Side-chain preferences of a minibinder against a gammaproteobacterial lipoprotein

The target was a lipoprotein from Gammaproteobacteria, or possibly one domain of it: MKNNLKFLLLLLMTSAVQANSVNGVPSFAVECPGKILVQADQDGPVMINGKEAETKAINDRRFEAKSSGITLSIVLADDDSVVVSSTGKAPNGVCQSVDD

The starting design was a helical minibinder of 77 residues: LVEMLEDMVDYVERQVGNPDIALKLIEVLIDMILEAEDQTKDEEVQEELHELRIRLMKLQMRALRVKKRLKRRARNQ

In silico complex, binder last:
Amino acid sequence: MKNNLKFLLLLLMTSAVQANSVNGVPSFAVECPGKILVQADQDGPVMINGKEAETKAINDRRFEAKSSGITLSIVLADDDSVVVSSTGKAPNGVCQSVDD
Amino acid sequence: LVEMLEDMVDYVERQVGNPDIALKLIEVLIDMILEAEDQTKDEEVQEELHELRIRLMKLQMRALRVKKRLKRRARNQ
């Protein structure tokens, strides 16, 4: 059945074209444990230490961003506040907003 | 080293209106500063480098906003 291999190759090609911009991502700038700097503008992209992260929506208020073994959970709370936390490579925890 | 990086960050700040140029420079500078933070033993230098990364993060955000504005205008036309 050689036709299944051709479909599989097409699926791999489409998977490799994922964009980093995700509609609905809120604007934020935070510092996560380990002096990791994370920022996003409205609708992304999410930048982790200056590099675009692979970002996807879990739902309309939860997003996951990944780069370099770092995984971020981005939650837009009901009061419009943004809670960012890190998992994956240590250290992990809730990120602090970067204000002046 | 820090003085040279500060001059480069000042240059990037003047370039945020040209997001293609600014974003490329910011990526390079952040990578350079991350390596410098890892290699230096001086905590005062590490803190100065970290503050430059924060400046670059804010400039990256400004440049990304300019790029999105241009992209929205193209999409509307």
């Amino acid at each position: 059945m050689k036709n299944n291999l051709k479909f599989l190759l097409l699926l791999l090609m489409t998977s490799a074209v994922q964009a980093n911009s995700v509609n609905g991502v809120p604007s934020f700038a935070v510092e996560c444990p380990g002096k990791i700097l994370v920022q996003a503008d409205q609708d992304g992209p999410v930048m982790i230490n200056g590099k675009e992260a692979e970002t996807k929506a879990i739902n309309d208020r939860r997003f996951e961003a990944k780069s370099s073994g770092i995984t971020l959970s981005i939650v837009l709370a009901d009061d419009d506040s943004v809670v960012v936390s890190s998992t994956g490579k240590a250290p992990n925890g809730v990120c602090q907003s970067v204000d002046d | 080293l820090v003085e040279m990086l500060e001059d480069m960050v000042d240059y990037v700040e003047r370039q945020v209106g040209n997001p293609d140029i600014a974003l490329k420079l910011i990526e390079v500078l952040i990578d350079m500063i991350l390596e410098a933070e890892d290699q230096t033993k001086d905590e005062e230098v590490q803190e100065e480098l970290h503050e430059l990364r924060i400046r670059l993060m804010k400039l990256q955000m400004r440049a990304l906003r300019v790029k999105k504005r241009l992209k929205r205008r193209a999409r509307n036309q």

The site comprised target strand residues F28 to E31, K35 and L37 to A40, together with loop residues including S27, D41, M47, N49 to K51 and V98 to D100. The binder met it mainly through helix 3, with helix 2 beside the target's N49 to K51 loop. All structures and outcomes described here were predicted by computation, and none was measured in an experiment. Each candidate was made from the template, meaning the best design up to that point.

The first candidate changed D to R at position 31, in binder helix 2, and scored level with the template. The aspartate had formed a salt bridge with target K51, whereas the arginine found no lasting partner. That bridge therefore appeared dispensable, and the starting design remained the template.

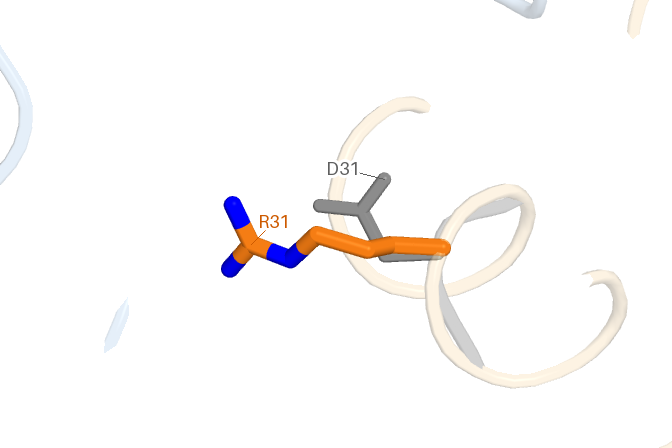
D to R at position 31, with the old binder overlaid on the new pose, the old side chain gray and the new one orange; target residues, blue in close-ups, are too distant to appear. The close-ups each come from a single predicted structure, whose polar contacts are dashed; the text counts only contacts that most of the models share.

Three mutations came together next: L to F at position 34 in helix 2 and, in helix 3, I to V at position 54 and L to M at position 64. The modelled interface was essentially as good as before, and none was kept. Binder residue 34 exchanged target N49 for I36, V54 still lay against target L37, and M64 reached target P45 as well as M47.

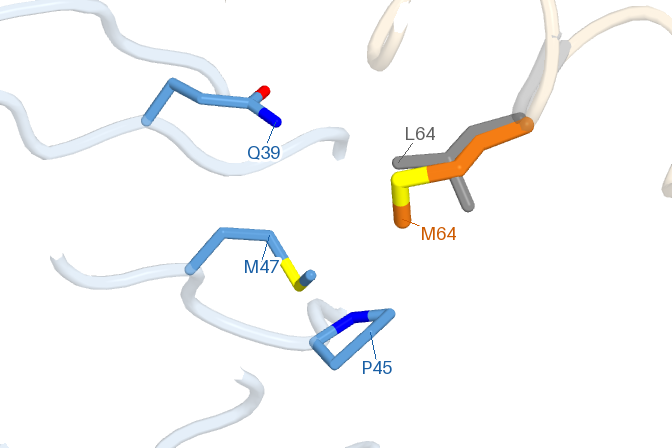
L to M at position 64 beside target Q39, P45 and M47, with the old binder overlaid on the new pose.

With L to Q at position 64 alone, the modelled interface improved. The leucine had rested on target M47, while the glutamine hydrogen-bonded to target Q39, suggesting that an amide partner suited this spot better than hydrophobic contact alone. Binder M57 also gained packing against target V38 while losing a backbone hydrogen bond to Q39, and binder K58 bonded to the backbone of target D99. This candidate became the template.

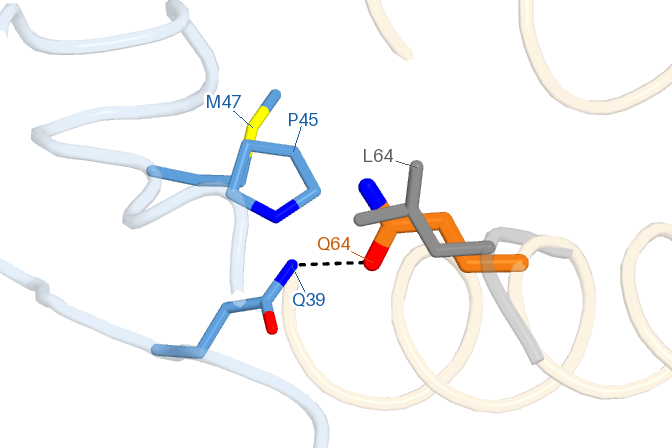
L to Q at position 64, with target Q39, P45 and M47.

Changing I to M at position 54 made no appreciable difference, and the isoleucine stayed. Both side chains lay against target L37, as valine had, so this contact seemed tolerant of size and branching.

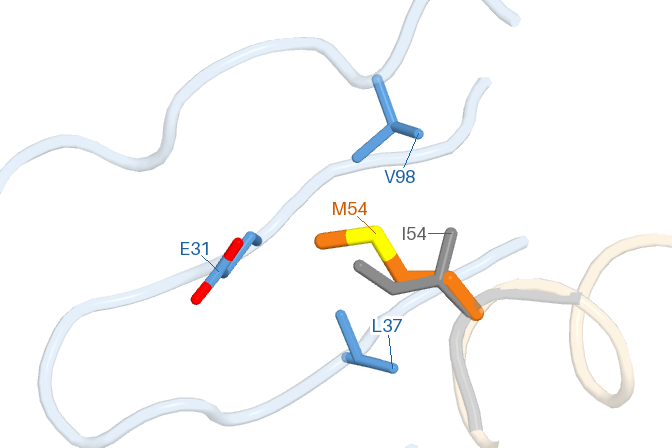
I to M at position 54, with target E31, L37 and V98.

A candidate combining H to W at position 50, Q to R at position 64 and K to T at position 68, all in helix 3, scored below the template. W50 retained the packing on target E31, K35 and L37 but not the hydrogen bond to E31. R64 traded the bond to target Q39 for a salt bridge with target E52 and contact with M47, and the short T68 lost the lysine's links to target D41 and the Q42 backbone. The lost polar contacts may have been responsible, although no single mutation could be blamed.

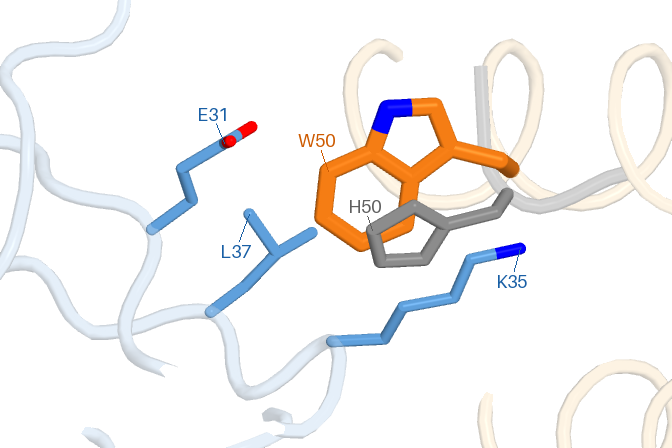
H to W at position 50, with target E31, K35 and L37.

The mutation of R to L at position 53, in helix 3, scored about even with the template and was not retained. The arginine had hydrogen-bonded to target N49 and the K35 backbone and leaned on L37, which the leucine only grazed. The contacts did not explain why so much could be given up so cheaply.

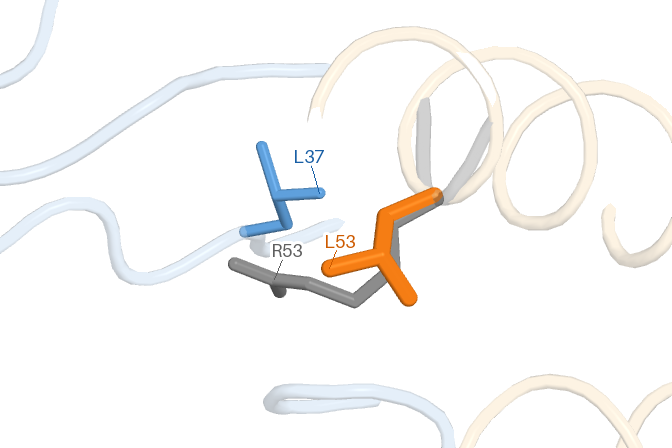
R to L at position 53 beside target L37, with the old binder overlaid on the new pose.

The next candidate carried H to F at position 50, I to K at position 54 and M to K at position 61, along helix 3, and it scored above the template. F50 kept the histidine's packing without its hydrogen bond, and K54 still lay on target L37. Where M61 had touched only target Q39, K61 also packed against A40 and D41 and hydrogen-bonded to target S27 and the F28 backbone. A long side chain ending in an amine plausibly suited this polar, acidic patch, but its contribution was not isolated. All three mutations entered the template.

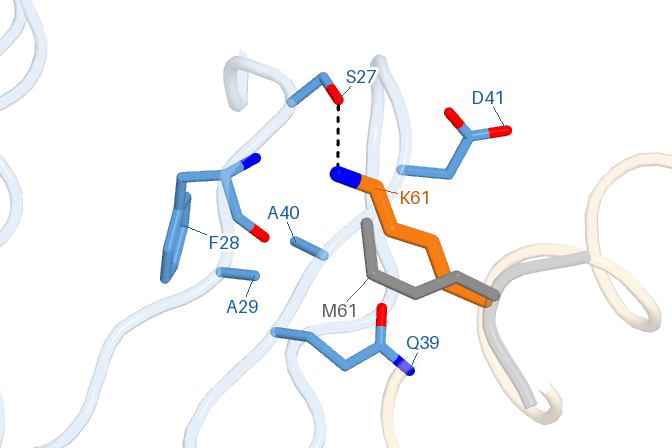
M to K at position 61, with target S27, F28, A29, Q39, A40 and D41.

After F to Y at position 50, K to E at position 61 and Q to F at position 64, the modelled interface deteriorated sharply. Y50 restored a hydrogen bond to target E31, but E61 lost the lysine's contacts and put a negative charge near target D41. F64 rested on target M47 and could not supply the hydrogen bond to Q39. Charge repulsion and lost hydrogen bonds were likely causes, though their shares could not be separated.

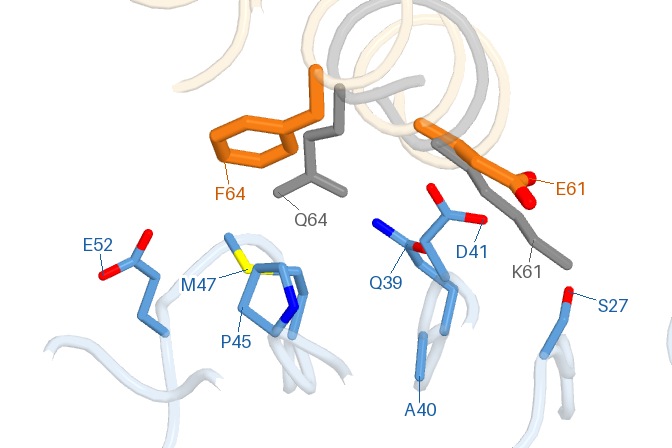
K to E at position 61 and Q to F at position 64, with target residues including S27, Q39, D41 and M47.

On its own, Q to M at position 60, in helix 3, scored below the template. Methionine preserved the packing against target M47 and G50 but gave up the hydrogen bonds to target Q39 and the G50 backbone. Binder K61 also lost its bond to the target F28 backbone. Since glutamine and methionine are similar in size, the amide was probably what mattered.

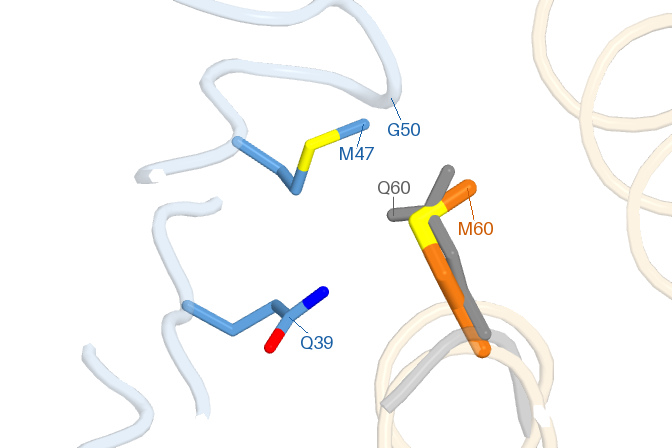
Q to M at position 60, with target Q39, M47 and G50.

The modelled interface held steady with D to E at position 31 of the binder. The longer acid maintained the salt bridge to target K51, and binder K58 picked up contacts with target D99 and D100. These brought no evident advantage, so the template was unchanged.

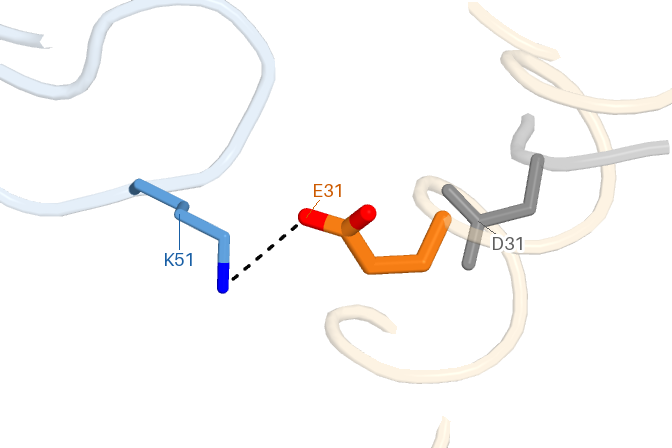
D to E at position 31, with target K51.

A turn earlier in helix 2, E to Y at position 27 scored on a par with the template. The glutamate's salt bridge to target K51 gave way to a glancing contact with G50 and K51, amid mixed gains and losses along helix 3. Pairing with that lysine again seemed to matter little, and the mutation was dropped.

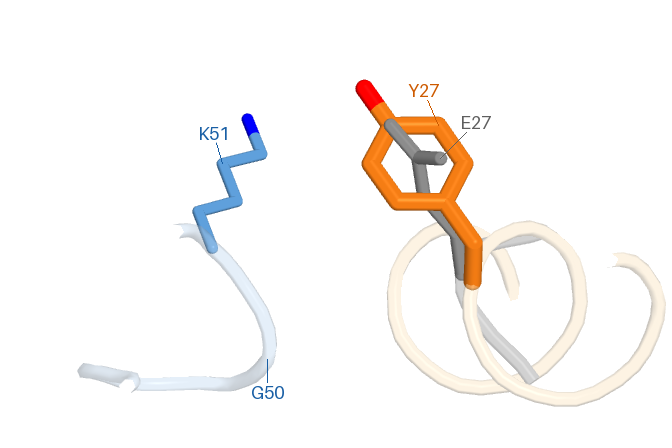
E to Y at position 27, with target G50 and K51.

Mutating E to R at position 44, near the start of helix 3, left the modelled interface neither better nor worse. Neither side chain engaged the target consistently, which probably explained why the charge reversal was tolerated. It was not carried forward.

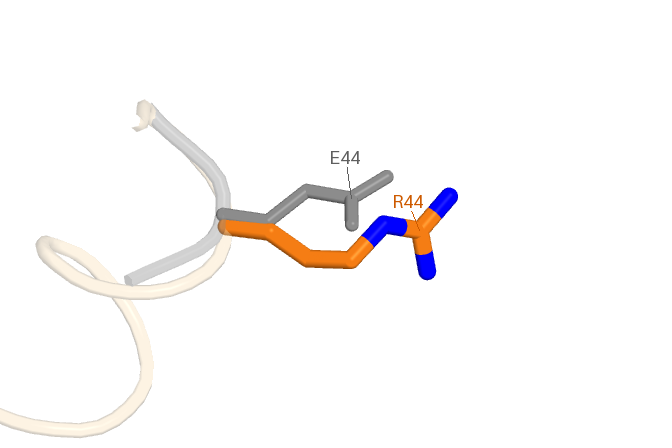
E to R at position 44, with no target residue near enough to be drawn.

The candidate with R to P at position 53 scored far below the template. Proline lost the arginine's hydrogen bonds and scarcely reached target L37, but the same had been true of leucine at no cost. The likelier cause lay in the backbone: proline lacks the amide hydrogen needed within a helix and may have distorted helix 3. Contacts shifted elsewhere too, with binder I30 leaving target G50.

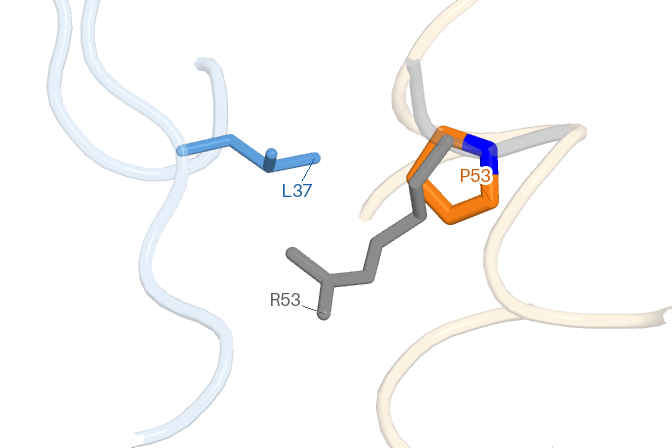
R to P at position 53 beside target L37, with the old binder overlaid on the new pose.

Together, F to N at position 50, K to Q at position 54 and Q to S at position 64 scored far below the template. This candidate could not be placed reliably on the target, so its contacts were unknown. The shorter polar side chains may have weakened both the packing around target L37 and the hydrogen bonding to target Q39.

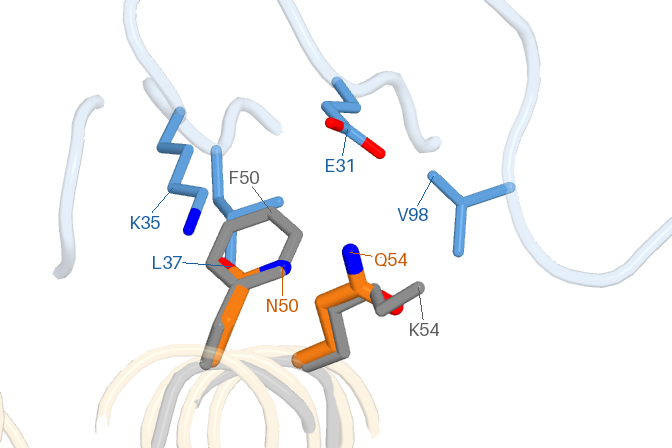
F to N at position 50 and K to Q at position 54, overlaid on the template's pose beside target E31, K35, L37 and V98.

When helix 3 received K to F at position 58, the modelled interface improved. The lysine had contacted target D99 and formed a salt bridge with it, whereas the ring spread across target A29, V98, D99 and D100. Binder K61 meanwhile gained a salt bridge to target D41 and lost its bond to the F28 backbone. Covering the nonpolar A29 and V98 of the target was apparently worth more than the ion pair with D99, and F58 joined the template.

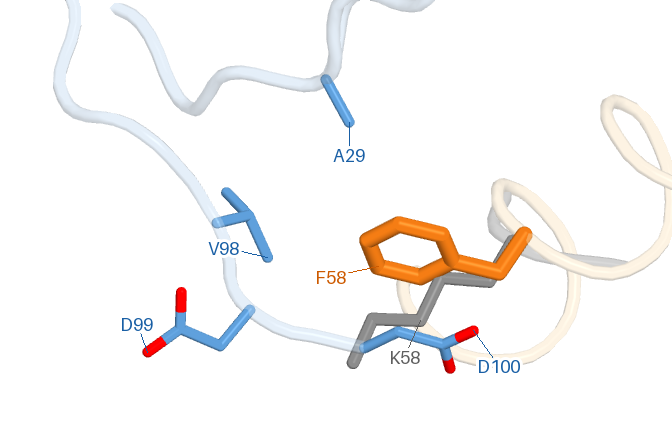
K to F at position 58, with target A29, V98, D99 and D100.

Further along helix 3, R to Y at position 65 scored much like the template and was not adopted. Tyrosine stayed against target D41 without the arginine's salt bridge. That charge may have been redundant, since binder K61 and K68 already paired with the same aspartate.

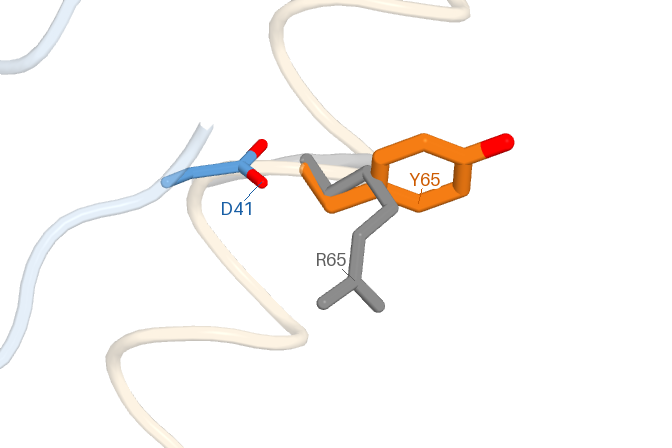
R to Y at position 65, with target D41.

Another candidate joined I to T at position 30, in helix 2, with E to G at position 51 and K to V at position 54, in helix 3. It scored level with the template, which was retained. Binder I30 had packed against target G50, while T30 only brushed N49 and G50. Binder residue 51 had no stable partner in either form, and V54 kept the contact with target L37. Binder M57 and R65 lost some packing without evident penalty.

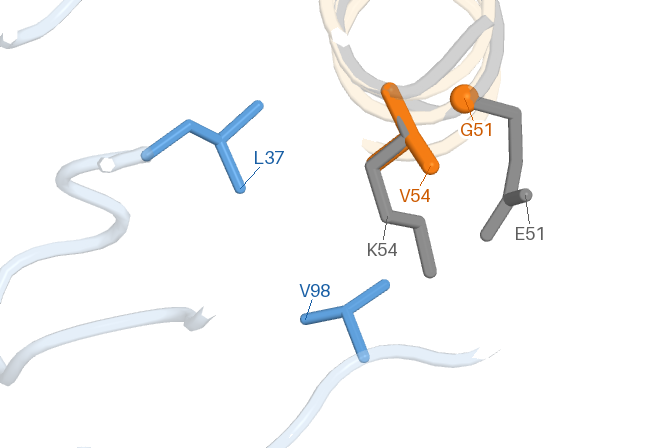
K to V at position 54 and E to G at position 51, with target L37 and V98.

With L to K at position 34, F to L at position 58 and K to T at position 68, the modelled interface deteriorated. K34 still lay against target N49, but L58 only skimmed the patch that the ring had covered. T68 lost the links to target D41 and Q42, and binder K61 also lost its salt bridge to D41. Reduced packing and lost charge pairing could each have contributed. Both candidates containing T68 scored below their templates, although that mutation was never tested alone.

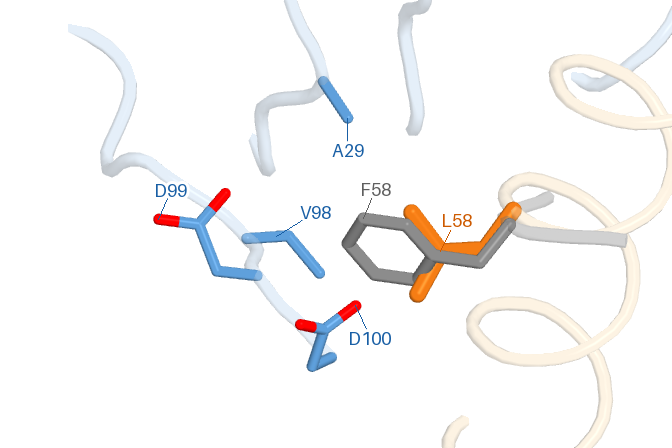
F to L at position 58, with target A29, V98, D99 and D100.

The best design overall was the template carrying F50, K54, F58, K61 and Q64, all in helix 3. It scored far above the starting design, and its interface was predicted with confidence.

Its sequence was: LVEMLEDMVDYVERQVGNPDIALKLIEVLIDMILEAEDQTKDEEVQEELFELRKRLMFLQKRAQRVKKRLKRRARNQ

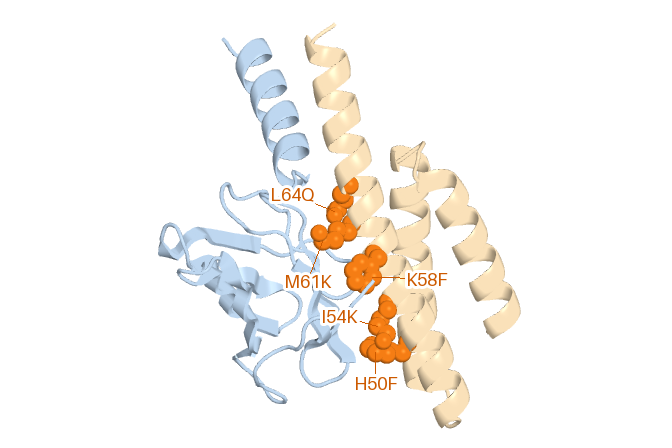
The whole final complex, with the target pale blue, the binder pale orange and the side chains that differ from the start as orange spheres.

Taken together, the predictions favored a helix that laid nonpolar bulk over target L37, A29 and V98, offered amides to target Q39 and brought positive charge to target D41. The clearest evidence, from single mutations, supported phenylalanine at binder position 58 and glutamine at positions 60 and 64. Binder F50, K61 and K68 had support only from combined mutations, and M57 packed centrally but was never varied. Position 54 accepted several side chains able to lie on target L37, while the salt bridges to target K51 and the charges of binder R53 and R65 each seemed optional.

The predictions disfavored proline at binder position 53 and loss of the amide at position 60. With less certainty about individual causes, they also argued against an acid at position 61, threonine at position 68 and shorter polar residues at positions 50, 54 and 64 together.